# A helical minibinder at the surface of a TauD/TfdA-like protein

## The starting design and its placement

The starting design was a 78-residue minibinder of three helices, set against a TauD/TfdA-like domain-containing protein from Pseudomonadota. All structures and binding effects described here were predicted from modelled interfaces, and none was measured.

Target sequence: MIAFEEMPLAALHAPLVWRITRGQQAAQATVRDWLAAHRQLYDARLDQYGAVLIRGFAALHAATDFDTVLAAAGADLLDYVGGTSPRRAVCGRVMTATEVPSDYSIPIHQEMSYTANPPERIAFFCVTPAIAGGETTLADMREVTRRIDSGVLQRFRQKGGVQLRRNLPLPEHAALRPGVPKPWTEVFNTTERSAAERAAAMRGWRTQWLDDGSLQLWQDVLPATRVHPRTGDDLWFNQLHIFSPIAALRWARNDGRHALAERIEVALRNTPDRADEVLHGDGTPVSAEDVLHVAEVLDACALPHAWQAGDLLMLDNLLAGHGRRQYSGPRSILAALIGARHSAAPLDAAAARREVSA

Starting design: MTFDELEDEFMEMFENGDPYEDLQEVFIELMEAFMEEFERAKESDDDDDSDDAYWNFWQWQFLMDDLLSLLFRRERRE

Helix 3 of the binder supplied most of the interface, laying Tyr54, Trp58, Phe62 and Phe72 along the target, while its Asp66 formed a salt bridge with target Arg203. Helix 1 reached target Asn189 and Met202, and helix 2 lay near target Val94 and Glu99. Each mutant was built from, and compared with, the best design up to that point, called the parent sequence.

## The aromatic face of helix 3

The first mutant combined Y54Q and F62R. Tyr54 had rested against target Val100, Tyr104 and Trp251, and Phe62 against target Tyr114, Arg166 and Phe243. There was reason to expect that the pair made binding neither stronger nor weaker, and it was not kept. Gln54 touched target Pro101 and Tyr104, Arg62 brought its positive charge close to target Arg166, and the binder's Asp66 lost its salt bridge. These apparently unfavorable changes did not explain the level result.

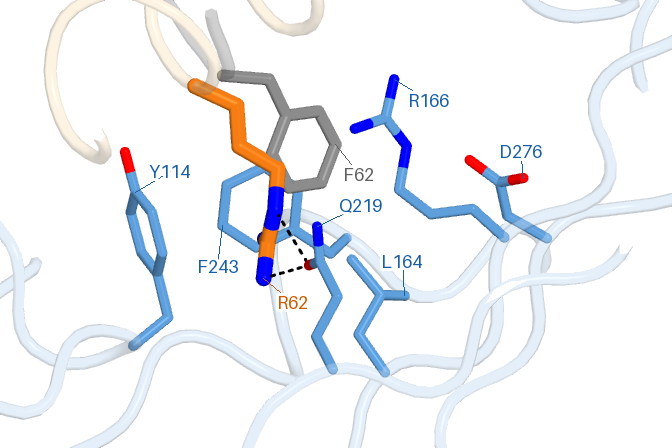
F62R near target Tyr114, Arg166 and Phe243, with the old side chain in gray, the new one in orange and target residues in blue. Each close-up shows one of several predicted models, with close polar atoms joined by dashes; the text goes by what most predictions agree on, which may be fewer bonds.

F62M replaced the same phenylalanine on its own. The mutant was predicted to be a better binder and became the parent sequence. Met62 stayed against target Arg166 and Phe243 but gave up Tyr114. A flexible, uncharged chain may have fitted this site more comfortably than a rigid ring.

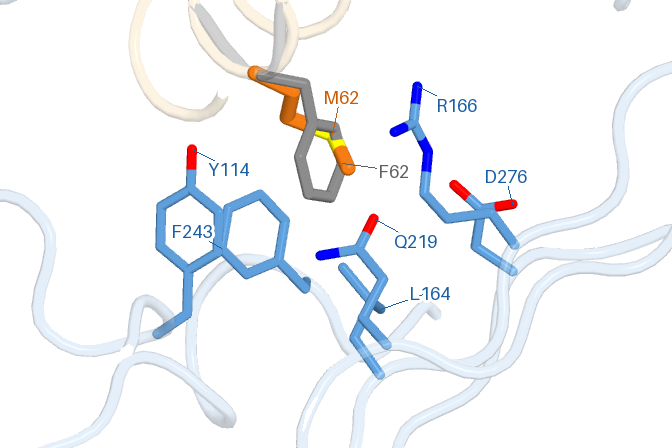
F62M among target Tyr114, Leu164, Arg166 and Phe243.

F72W enlarged a ring that lay against target Val81, Met112, Asn117, Pro119 and Gly339. After this mutation the predicted affinity was lower, so Phe72 was retained. The tryptophan kept Met112 and Pro119 and reached Leu337, but left the other three, and helix 1 lost contacts with target Asn189 and Met202. The bulkier indole probably could not settle as the phenyl ring had.

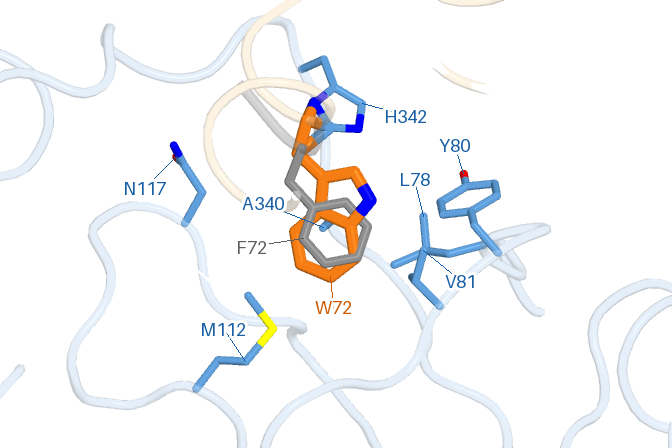
F72W beside target Val81, Met112 and Asn117.

## The margins of helices 2 and 3

E21I and N56E were introduced together. Glu21 had no lasting contact with the target, and Asn56 only grazed target Val180. The mutant's computed affinity rose above that of the parent sequence, and both mutations were carried forward. Ile21 also lacked a stable partner, while Glu56 brushed target Lys182. The binder shifted, bringing its Met35 onto target Ala97 and its Arg73 onto target Asn117. This repositioning, or attraction to the lysine, may have helped, but neither mutation could be credited alone.

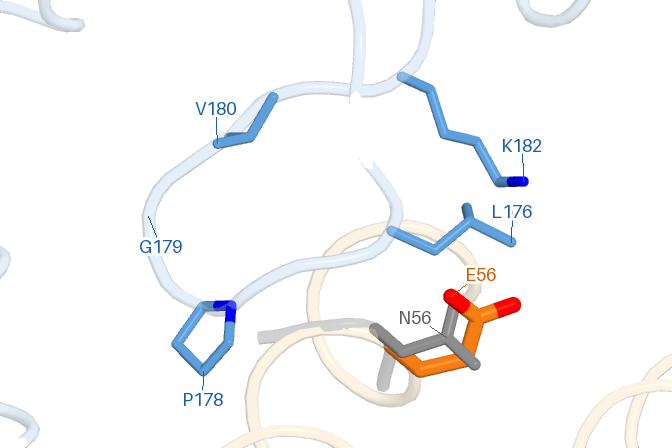
N56E near target Gly179, Val180 and Lys182.

The next mutant paired Y20Q, at a residue with no persistent target contact, with E56Y, which removed the glutamate near target Lys182. With both present, the binder's hold was predicted to loosen, and they were discarded. Gln20 found no partner, whereas Tyr56 settled against target Gly179 and Val180. However, the binder moved, placing its Glu39 near the like-charged target Glu99 and losing helix 1 contacts with target Asn189 and Met202. Those costs may have outweighed the new packing.

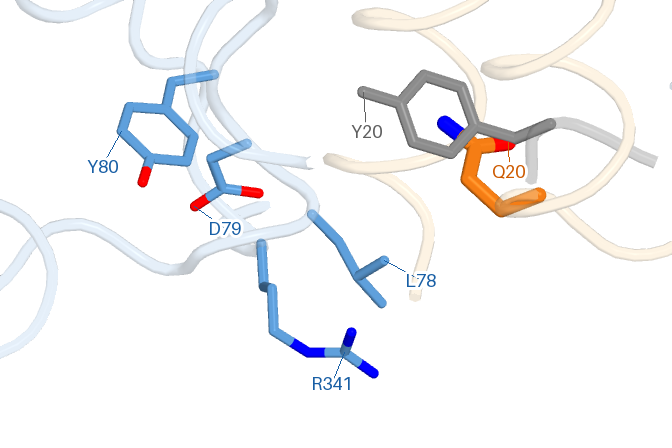
Y20Q near target Leu78, Asp79, Tyr80 and Arg341.

## Helix 1 and the flanks of the interface

E7R reversed the charge of a residue that only skimmed target Glu186, Val187 and Asn189. There was reason to expect that it strengthened binding, and the mutant became the parent sequence. Arg7 hydrogen-bonded to the backbone of Glu186 and Val187 and leaned on Asn189. As the binder shifted, its Glu32 gained a salt bridge with target Arg88. A long, positive hydrogen-bond donor plausibly suited the backbone carbonyls better than a carboxylate had.

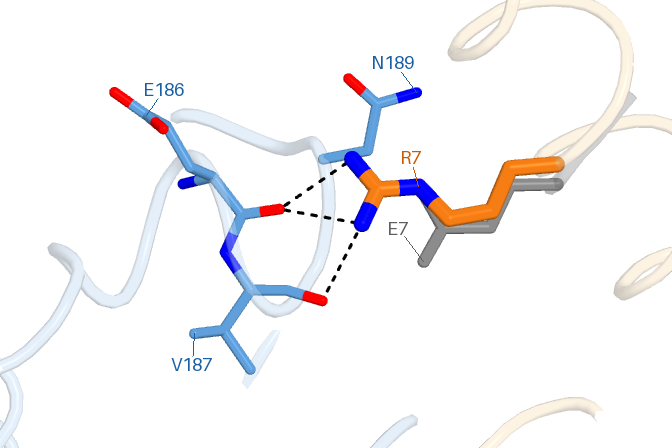
E7R beside target Glu186, Val187 and Asn189.

F34N removed a helix 2 ring that made no steady contact with the target. The mutant was predicted to be on par with the parent sequence and was set aside. Asn34 likewise stayed clear of the target. A change in placement exchanged the Glu32 salt bridge and contacts with target Pro101 for others, including binder Trp58 against target Ile242, apparently an even trade.

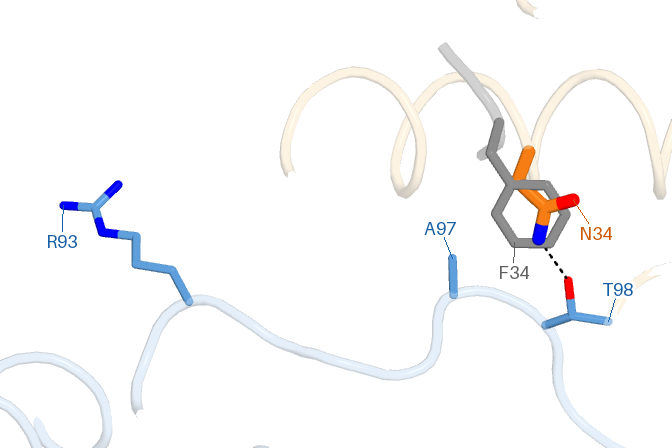
F34N with target Arg93, Ala97 and Thr98.

Y20F and L70M altered a tyrosine that now grazed target Asp79 and a leucine resting on target Arg203. The modelled affinity was about the same afterwards, and neither was adopted. Phe20 had no stable partner, and Met70 only brushed target Met202 and Arg203. New contacts in the shifted complex, such as binder Phe72 with target Leu337, may have compensated.

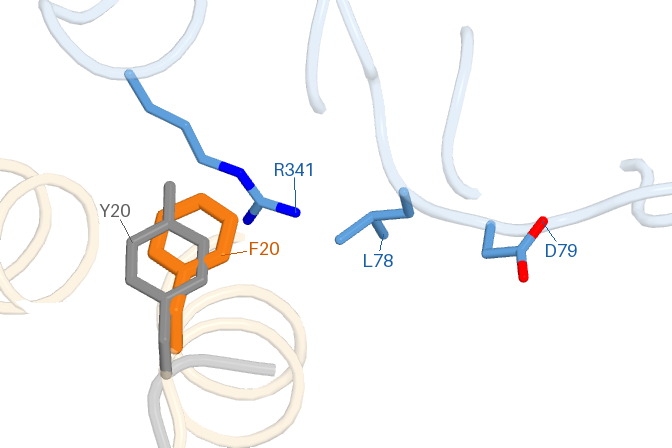
Y20F near target Leu78, Asp79 and Arg341.

R7A and R73L removed two arginines, the first bonded to the backbone of target Glu186 and Val187, the second lying against target Asn117. This mutant's computed affinity sank below that of the parent sequence, and both arginines were retained. Leu73 still touched Asn117, but Ala7 reached nothing, and the shifted helix 1 lost further contacts with target Asn189 and Met202. Position 7 was the likelier cause, given the earlier result there, although the two mutations were not separated.

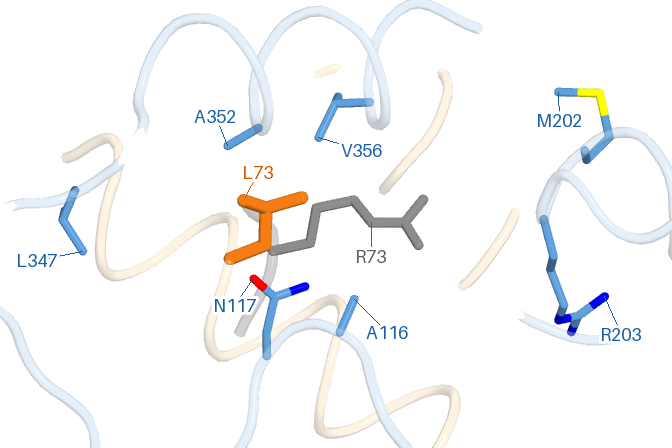
R73L near target Ala116, Asn117, Met202 and Arg203.

## Charged side chains around the interface

K42R changed a lysine that formed a salt bridge with target Glu99. The binder's hold was predicted to remain much as it was, and Lys42 stayed. The arginine made only glancing contact with target Glu99 and Pro101, which suggested that the salt bridge had contributed little.

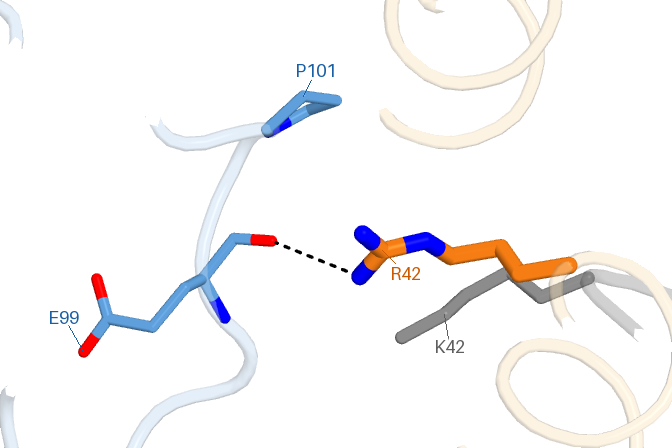
K42R beside target Glu99 and Pro101.

R7K exchanged the arginine that met target Glu186, Val187 and Asn189 for the other long basic residue. There was reason to expect binding of similar strength, so the parent sequence was unchanged. Lys7 preserved both backbone hydrogen bonds without resting on Asn189. A positive donor able to reach that backbone therefore seemed more important than the guanidinium group itself.

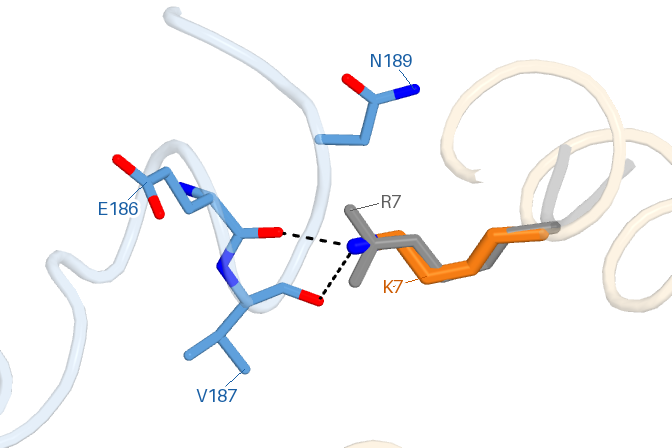
R7K beside target Glu186, Val187 and Asn189.

D52L replaced an aspartate that was by then salt-bridged to target Arg263. The mutant was predicted to bind about as well as the parent sequence and was not taken further. The binder shifted, and Leu52 lay against target Arg177 and Arg263. Packing along the arginine side chains may have substituted for the ion pair.

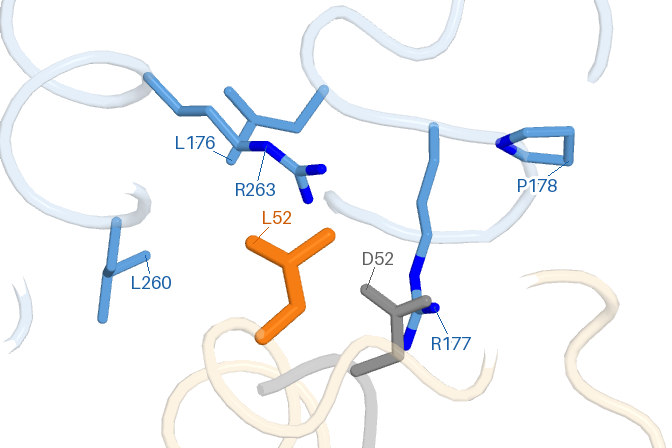
D52L near target Arg177, Leu260 and Arg263.

## Aromatic contacts on helices 1 and 3

F14G and E36A truncated a phenylalanine lying on target Met202 and a glutamate with no regular target partner. After these mutations the predicted affinity was lower, and both were dropped. Neither new residue held a contact, and binder Leu63 parted from target Val187. Losing the ring, together with glycine's poor helix propensity, was a plausible cause, though an effect of E36A could not be excluded.

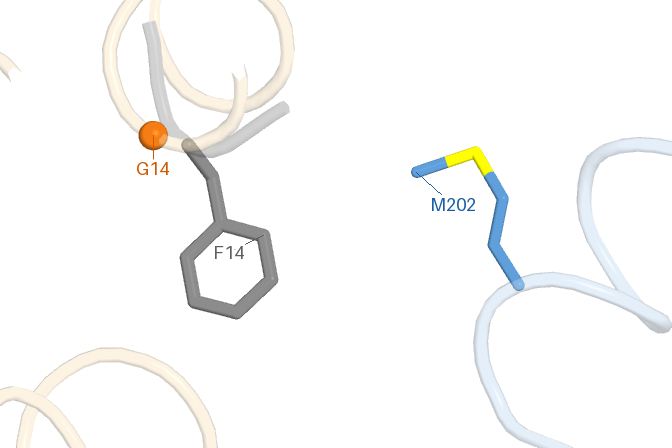
F14G opposite target Met202.

Y54F removed the hydroxyl from the ring seated among target Val100, Pro101, Tyr104 and Trp251, and the accompanying R77E reversed a charge with no steady target contact. The mutant's computed affinity rose above that of the parent sequence, and both mutations were kept. Phe54 retained all four neighbors, and Glu77 remained unpaired. The binder shifted so that its Trp58 met target Ile242 and Phe243 and its Phe72 reached target Leu337, while the Glu32 salt bridge was lost. Closer hydrophobic packing may have been responsible, but the contribution of each mutation was unresolved.

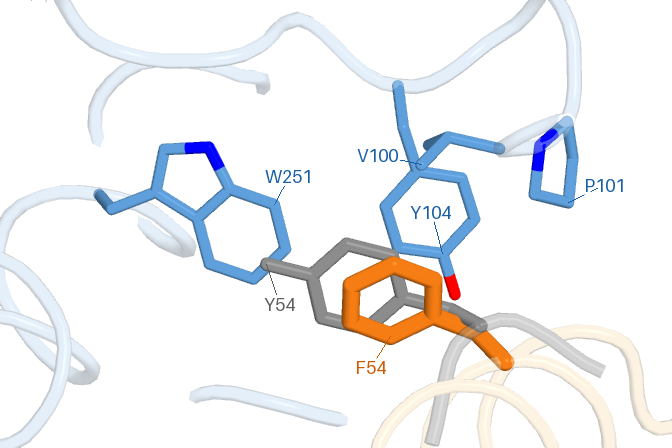
Y54F among target Val100, Pro101, Tyr104 and Trp251.

## The complete interface

This last mutant, carrying E7R, E21I, Y54F, N56E, F62M and R77E, was the best overall. It was predicted to bind far better than the starting design, and its interface was modelled with confidence.

Final design: MTFDELRDEFMEMFENGDPYIDLQEVFIELMEAFMEEFERAKESDDDDDSDDAFWEFWQWQMLMDDLLSLLFRREREE

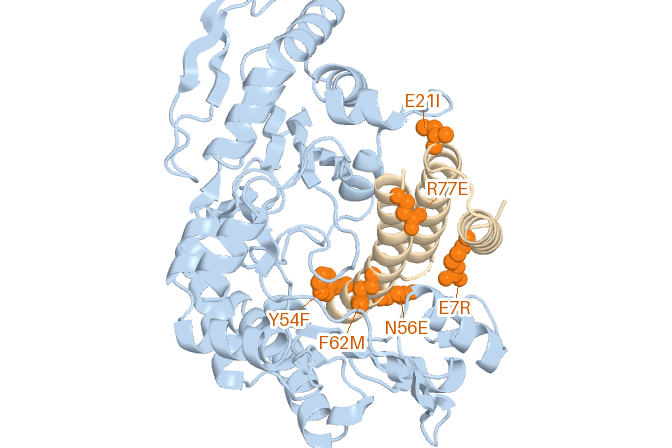
The final complex, with the target in pale blue, the binder in pale orange and the side chains that differ from the start as orange spheres.

The predictions favored a hydrophobic face on binder helix 3: an aromatic ring at 54 against target Val100, Tyr104 and Trp251, methionine at 62 against target Arg166 and Phe243, and phenylalanine at 72 against target Met112 and Pro119. Binder Trp58, Asp65 and Asp66 also engaged the target but were never varied. On helix 1, the predictions favored arginine or lysine at 7 for the backbone of target Glu186 and Val187 and, less certainly, a large hydrophobic residue at 14 for target Met202.

Binder positions 34, 42 and 52 tolerated the substitutions tried, and the salt bridges at the latter two appeared dispensable. The predictions argued against tryptophan at 72, glutamate at 7 and, from paired mutations only, alanine at 7, glycine at 14 and tyrosine at 56. Every mutant with lower predicted affinity had lost the contact between binder Phe14 and target Met202, suggesting that a design should keep helix 1 seated while helix 3 is refined.